Biochemist: The target is a STAS domain-containing protein from Rhodobacterales: MTRHVPLHDRLDHRSAPALLEALRAGAGDDLVLDAADVRHLGALPLQILLSAAKTRAASGRSTRLVNASDACLEMLDLFGFTPDTLTRPETWT

The starting binder is a nanobody: QLQLVESGGGLVQAGGSMRLSCAASRNIDIPFMGWHRQAPGKQRELVAKIFFGLIIYADSVKGRFTISRDNTKNTVYLQMNSLKVEDTAVYYCAAEPLVTDEVYWGQGTQVTVSS

In silico complex, binder last:
């Protein structure tokens, strides 16, 4: 019903394939992304998180981002996102 | 190292238009390019971005500003119409190349909207 995915500390283009595989596993479930360890978030990993949230929203499933540190929040803000807007595709336009 | 060269700023009357340009110094894959601005005494804020083909605007500029990109030149543009005094700020180009995972900033260009 709900899948909890702990995010790694450095999410960059090199770690993106592993992140994508983790999010495709259990794609029929609601998603909780645990950002407690995140210290770096690059554009490609962010695109993967957005795609996972969009896929779930399309099938009536939810995504939440939890435990984001101040550093993680600052990186999201550079791209124009908050934990709430990142996981709510209806707010991207 | 990536350099971003901004151009097009200046003084304009309220209701006027202005076009900003930002060219990246290297022809590499840059999935994120966009514009931020900082008004005196305020925090820097996102104005518009192109992120893997997704275009997003700040609510305060939606309908008035248009971001576009020439991928053959790694150049991003910001067309600013119906300018208001509150649009007065230093406008910064931002970009993150795929291979660096780091955001790079231009030096900024001043836009001043007079009433």
């Amino acid at each position: 019903m709900t899948r909890h995915v702990p995010l790694h500390d450095r999410l960059d283009h090199r770690s993106a394939p592993a992140l994508l595989e983790a999010l495709r596993a259990g794609a029929g479930d609601d998603l909780v992304l645990d950002a407690a360890d995140v210290r770096h978030l690059g554009a490609l990993p962010l695109q993967i998180l957005l795609s996972a949230a969009k896929t779930r929203a399309a099938s009536g499933r939810s995504t939440r981002l939890v435990n984001a540190s101040d550093a993680c929040l600052e990186m999201l803000d550079l791209f124009g996102f908050t934990p709430d807007t990142l996981t709510r595709p209806e707010t991207w336009t | 190292q990536l350099q971003l060269v901004e151009s097009g700023g200046g003084l304009v009357q309220a209701g006027g238009s202005m076009r900003l340009s930002c060219a990246a110094s290297r022809n590499i894959d840059i999935p994120f390019m966009g514009w931020h601005r900082q008004a005196p005494g305020k925090q820097r804020e996102l104005v518009a971005k192109i992120f893997f083909g997704l275009i997003i605007y700040a609510d305060s500029v939606k309908g008035r500003f248009t971001i576009s990109r020439d991928n053959t030149k790694n150049t991003v543009y910001l067309q600013m119409n119906s300018l208001k005094v509150e649009d007065t700020a230093v406008y910064y180009c931002a970009a993150e190349p795929l291979v660096t995972d780091e955001v790079y900033w231009g030096q900024g260009t001043q836009v001043t909207v007079s009433s």

Where do they meet?

Structural biologist: All structures and binding effects here are predictions, so experiments might show otherwise. Numbering is sequential along each chain, without an antibody scheme. The target's helices present a largely nonpolar patch of Ala43, Leu44, Leu46, Gln47, Leu50, Leu78 and Phe79, against which lie the binder's Phe32 from CDR1 and Phe51 and Phe52 from CDR2. Among the target's loop residues, Asp12, His13 and His40 meet CDR3, while Phe81 and Trp92 meet CDR2.

Biochemist: Taking the start as our working design, would ordering Phe51Val + Phe52Tyr give me a better binder?

Structural biologist: No, a far worse one is predicted. The two rings cover target Ala43, Gln47 and nearby leucines, and the variant has no reliable bound arrangement. Shrinking one side chain and adding a hydroxyl to the other may spoil that packing, though their effects can't be separated.

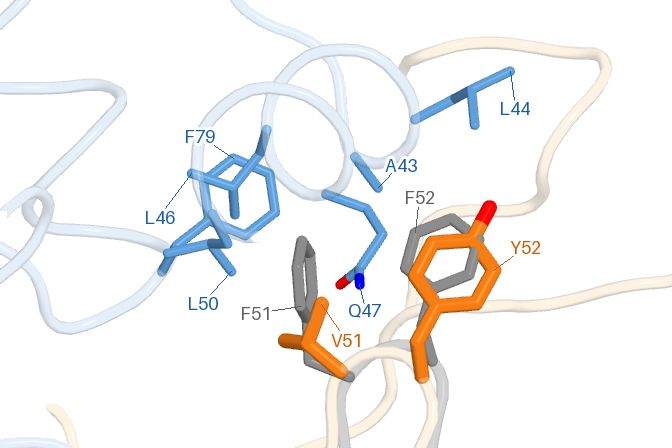
Phe51Val + Phe52Tyr near target Ala43, Leu44 and Gln47, with old side chains gray, new ones orange and target residues blue. Here and below, any dashes link polar atoms that lie close in one sampled model; some don't hold up in repeat predictions, and the text doesn't count them.

Biochemist: True or false: Phe51Leu + Gly53Asp would favor binding.

Structural biologist: True, as modelled, and this becomes the working design. Leu51 keeps target Ala43 and Leu46 but gives up Gln47, Leu50 and Phe79. Position 53, also in CDR2, makes no lasting contact before or after, while binder Leu98 gains target His13. These contacts don't clearly explain the gain, and neither substitution can be credited alone.

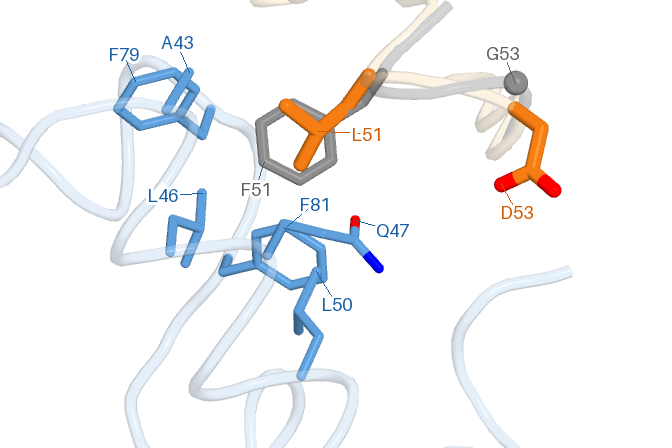
Phe51Leu + Gly53Asp with target Ala43, Leu46, Gln47 and Phe79.

Biochemist: How does Glu96Val compare with the working design in affinity?

Structural biologist: It is predicted to fall short. Glu96, in CDR3, lies against target Gly42 and Ala43 and hydrogen bonds to the Ala43 backbone. Valine meets target Phe79 instead. Binder Pro31 picks up Ala43, but Leu51 loses it, and binder Asp101 stops packing against target His13. The cost may lie in that wider rearrangement as much as in the missing bond.

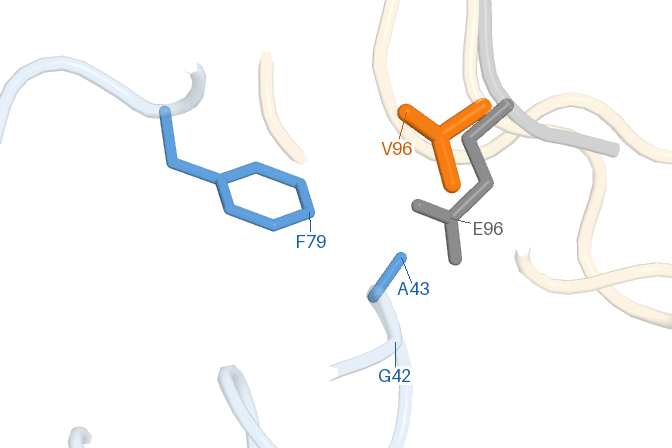
Glu96Val with target Gly42, Ala43 and Phe79.

Biochemist: If Phe52Val + Asp101Asn were the only difference, would binding remain the same?

Structural biologist: No, computed binding drops sharply, and no dependable complex emerges. Phe52 rests on target Leu44 and Gln47, while Asp101 in CDR3 hydrogen bonds to target His13 and His40. Asparagine would remove a repulsion with target Asp12, but might weaken the His13 bonds, and valine covers less surface than a ring. Either could be responsible.

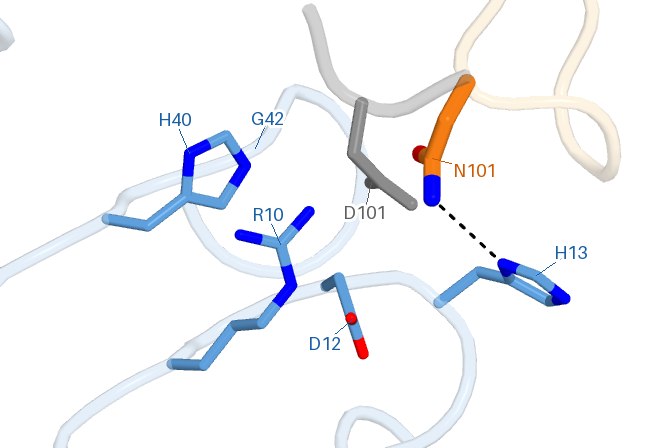
Asp101Asn with target Asp12, His13 and His40.

Biochemist: Would Leu51Tyr give me a better binder than I have now?

Structural biologist: No, a worse one is expected. Tyrosine leaves target Ala43 and Leu46 for Leu50 and a hydrogen bond to Gln47. Binder Phe32 takes over the vacated surface, and binder Lys49 shifts its bond from the backbone of target Phe79 to Leu78. Binder Phe52 loses both Leu44 and Gln47, suggesting that the new hydrogen bond comes at a neighbor's expense.

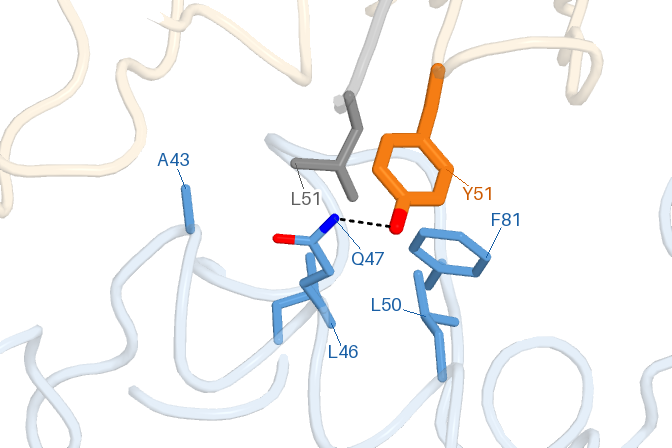
Leu51Tyr with target Ala43, Leu46, Gln47 and Leu50.

Biochemist: True or false: Ile56His would favor binding.

Structural biologist: True in the prediction, so it is carried forward. This CDR2 residue moves from target Phe81 to Trp92, lying against it and hydrogen bonding to its backbone, while binder Lys49 stops packing against target Phe79. The new bond is tempting to credit, but simply removing the branched isoleucine could be what helps.

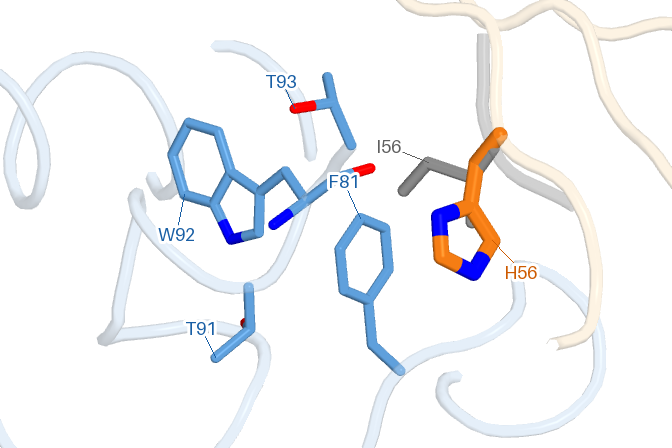
Ile56His with target Phe81 and Trp92.

Biochemist: How does the affinity of Leu51Glu + His56Tyr compare?

Structural biologist: It is predicted to fall far short, with no trustworthy placement on the target. Glutamate would put a charge where leucine meets the nonpolar target Ala43 and Leu46, and tyrosine would add bulk beside target Trp92. Burying a charge is costly, but this step doesn't isolate that effect.

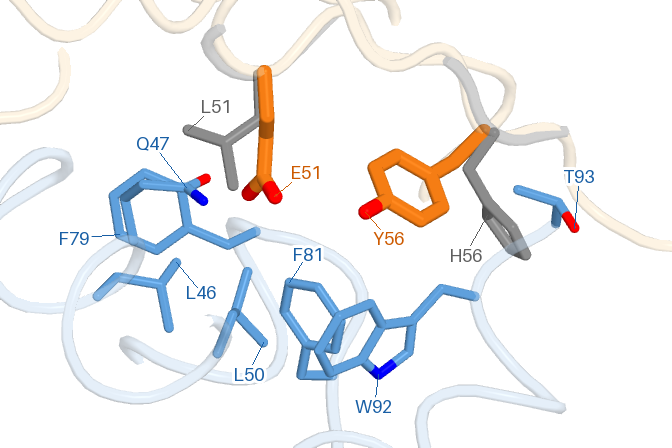
Leu51Glu + His56Tyr laid onto the earlier design's pose, with target Leu46, Phe79 and Trp92.

Biochemist: With Leu98Glu as the only change, would binding stay the same?

Structural biologist: No, it is expected to decrease. Leu98, in CDR3, nestles against target His13 and Leu44. Glutamate keeps the main-chain hydrogen bond to His13 but loses both packing contacts, so a nonpolar side chain seems to matter here.

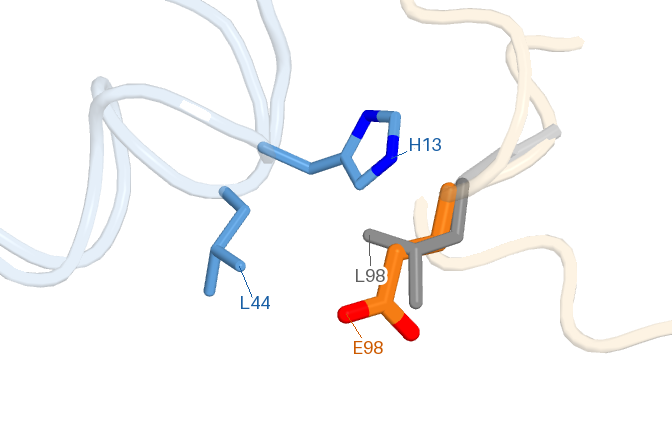
Leu98Glu with target His13 and Leu44.

Biochemist: Would ordering Val99Ile get me a better binder?

Structural biologist: No, an equivalent one is predicted, and valine stays. Either residue at this CDR3 position only grazes target His13, so the extra carbon probably has little to engage.

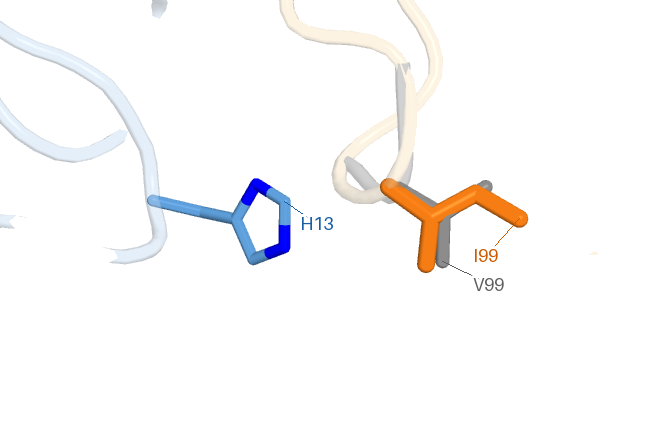
Val99Ile with target His13.

Biochemist: True or false: Phe32Glu would favor binding.

Structural biologist: False; it is predicted to disfavor binding severely. The CDR1 ring sits on target Leu78 and Phe79, and with glutamate the binder finds no convincing fit. A carboxylate there would presumably shed its water without gaining a polar partner.

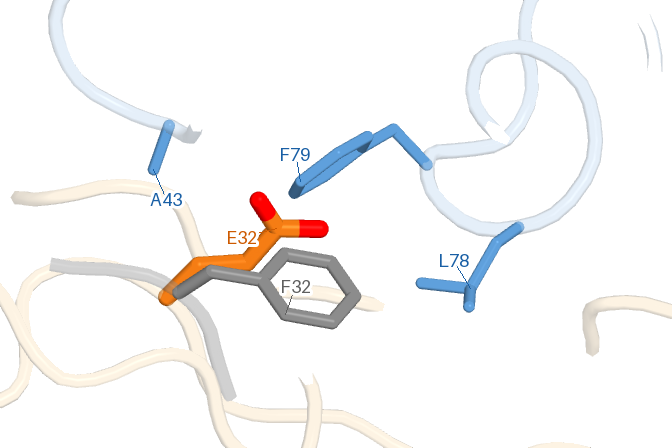
Phe32Glu laid onto the earlier design's pose, with target Ala43, Leu78 and Phe79.

Biochemist: How does Glu96Thr measure up to the working design?

Structural biologist: Its modelled affinity is lower. Like valine, threonine trades target Gly42 and Ala43, including the backbone bond, for Phe79. Binder Asp101 gains Gly42, but binder Leu98 loses its packing against target His13. Again a shorter side chain comes with looser packing at His13, which may contribute.

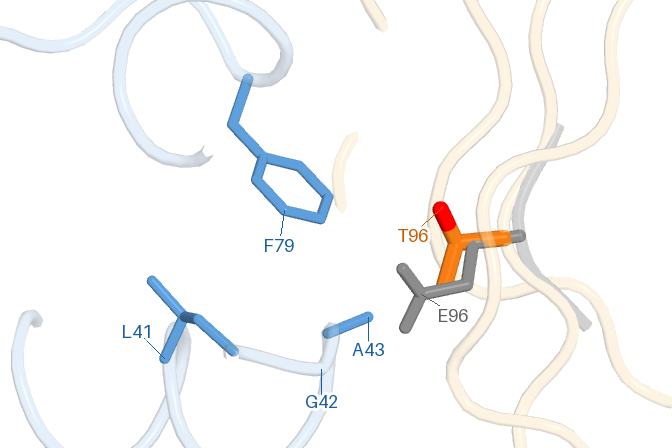
Glu96Thr with target Gly42, Ala43 and Phe79.

Biochemist: If Leu98Lys were the sole difference, would binding be unchanged?

Structural biologist: No, computed binding decreases. Lysine retains both the main-chain bond and the packing with target His13, but loses Leu44. Both charges now fare worse here and both forfeit Leu44, which points to the value of that leucine-to-leucine contact.

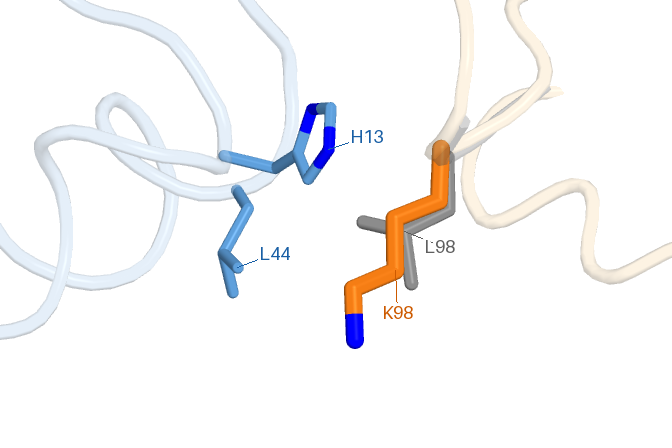
Leu98Lys with target His13 and Leu44.

Biochemist: Would Phe32Leu give me a better binder?

Structural biologist: No, the prediction is a worse one. Leucine holds target Phe79 but no longer reaches Leu78, although binder Lys49 regains packing against Phe79. Being nonpolar is apparently not enough, and the broader ring seems needed to span both target residues.

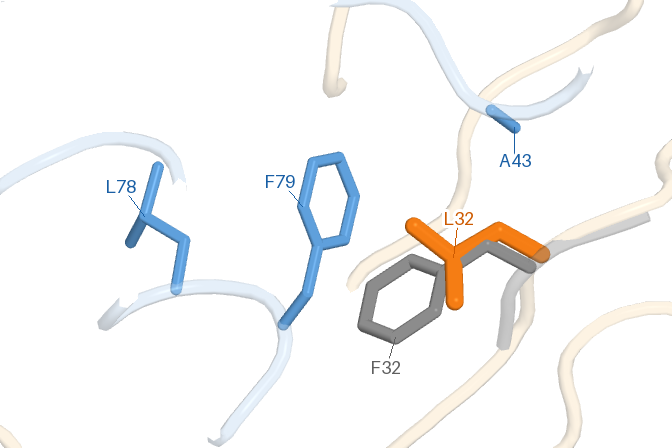
Phe32Leu with target Ala43, Leu78 and Phe79.

Biochemist: True or false: His56Gly would favor binding.

Structural biologist: True, as computed, and glycine enters the working design. The hydrogen bond and packing with target Trp92 disappear, leaving only a faint touch on Trp92 and Thr93, so contacts don't explain the gain. Glycine may relieve crowding or allow CDR2 a more comfortable backbone shape, which would fit its ranking above both histidine and isoleucine.

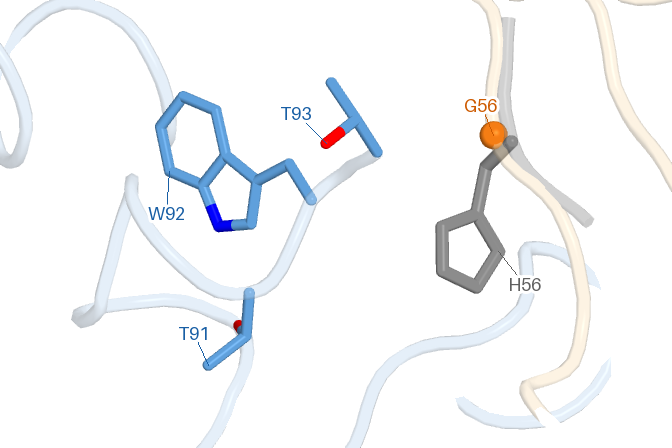
His56Gly with target Thr91, Trp92 and Thr93.

Biochemist: Where does Val103Ala stand in affinity?

Structural biologist: It closely matches the working design in the prediction, so valine is kept. Both side chains reach target Leu78 from CDR3. Binder Leu46 and Glu96 gain target Phe79, and packing against target Ala43 passes from binder Glu96 to Phe52. The interface appears to absorb the smaller residue.

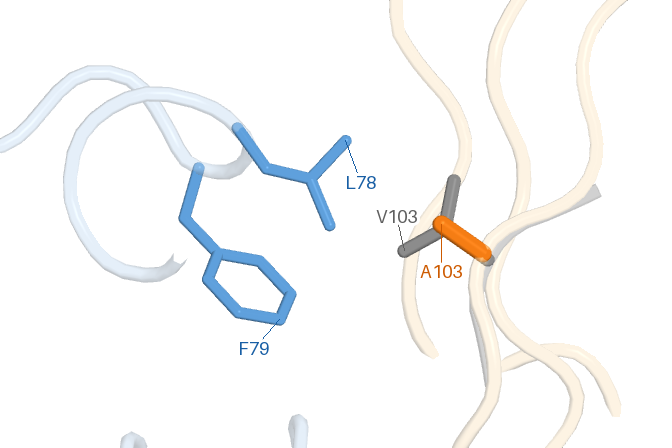
Val103Ala with target Leu78 and Phe79.

Biochemist: Would binding remain the same with only Leu54Trp?

Structural biologist: No, it is predicted to decrease. Leu54 in CDR2 touches target Trp92, and tryptophan adds Gln47 and Leu50. In the binder's framework, Lys62 gains a hydrogen bond to target Thr93, while Leu46 loses target Gly80. The contacts offer no clear reason, though the bulky ring may shift how the binder sits.

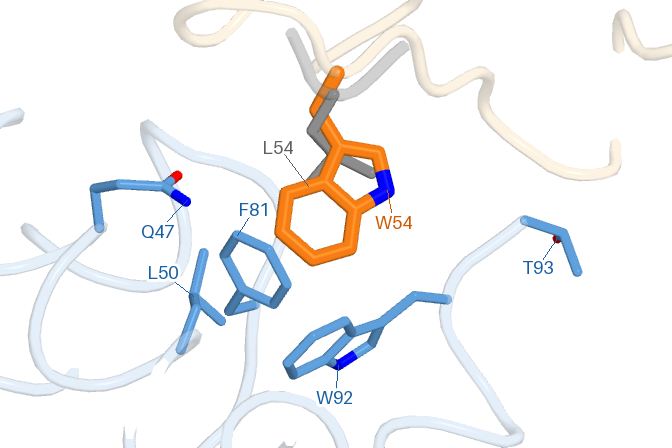
Leu54Trp with target Gln47, Leu50 and Trp92.

Biochemist: Would ordering Phe52Met improve on what I have?

Structural biologist: No, weaker binding is expected. Methionine keeps target Gln47 but lets go of Leu44. A flexible chain probably covers this helical surface less well than a flat, rigid ring.

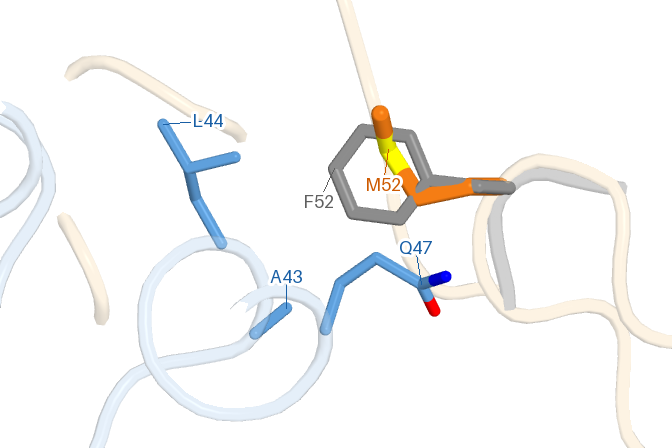
Phe52Met with target Ala43, Leu44 and Gln47.

Biochemist: True or false: on the present working design, Glu96Val would favor binding.

Structural biologist: False; predicted binding is about the same, and glutamate stays. Valine again exchanges target Gly42 and Ala43 for Phe79. This time binder Phe52 gains Ala43, binder Asp101 gains Gly42, and nothing is lost elsewhere. That may be why a substitution that was costly with Ile56 is tolerated with Gly56.

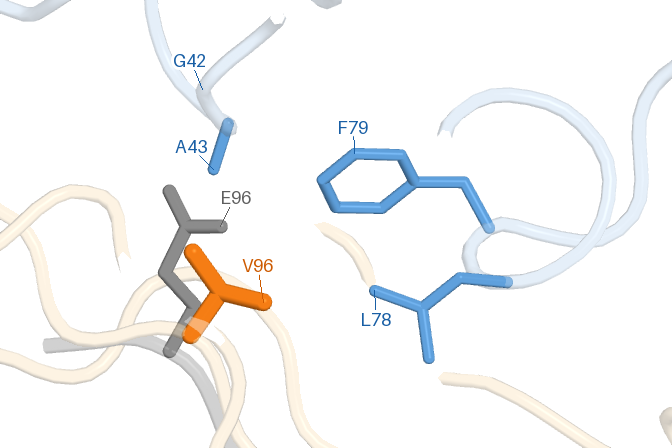
Glu96Val with target Gly42, Ala43, Leu78 and Phe79.

Biochemist: Which design comes out best overall?

Structural biologist: The one carrying Phe51Leu + Gly53Asp + Ile56Gly relative to the start: QLQLVESGGGLVQAGGSMRLSCAASRNIDIPFMGWHRQAPGKQRELVAKILFDLIGYADSVKGRFTISRDNTKNTVYLQMNSLKVEDTAVYYCAAEPLVTDEVYWGQGTQVTVSS

It is predicted to bind far better than the starting nanobody, and its interface is modelled with confidence.

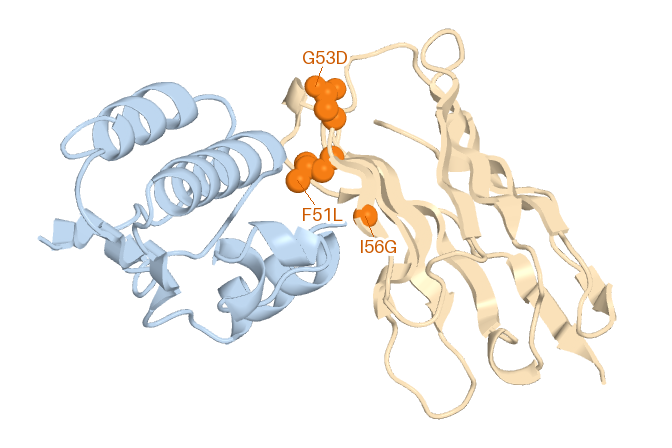
The whole final complex, with the target pale blue, the binder pale orange and side chains that differ from the start as orange spheres.

Biochemist: So what does this target want from a binder?

Structural biologist: The predictions favor well-fitted nonpolar side chains over its helices: binder Phe32 across target Leu78 and Phe79, Leu51 against target Ala43 and Leu46, and Phe52 and Leu98 on target Leu44. Beside target Trp92 they favor modest size, with leucine over tryptophan at binder position 54 and glycine at 56.

Polar contacts surround that core. Binder His36, Lys49 and Lys62 bond to the target's backbone, Asp101 to target His13 and His40, and binder Glu102 forms a salt bridge with target Arg10, though no step isolates any of these. Glutamate is the safer choice at binder position 96, where its advantage depends on the background, while 99 and 103 tolerate the conservative changes tried.

The predictions argue against glutamate at binder position 32, either charge at 98, and giving up the rings at 32 or 52. At 51 they disfavor tyrosine, and possibly glutamate. They also caution against adding bulk just to make more contacts, since a larger side chain can gain partners while its neighbors lose theirs.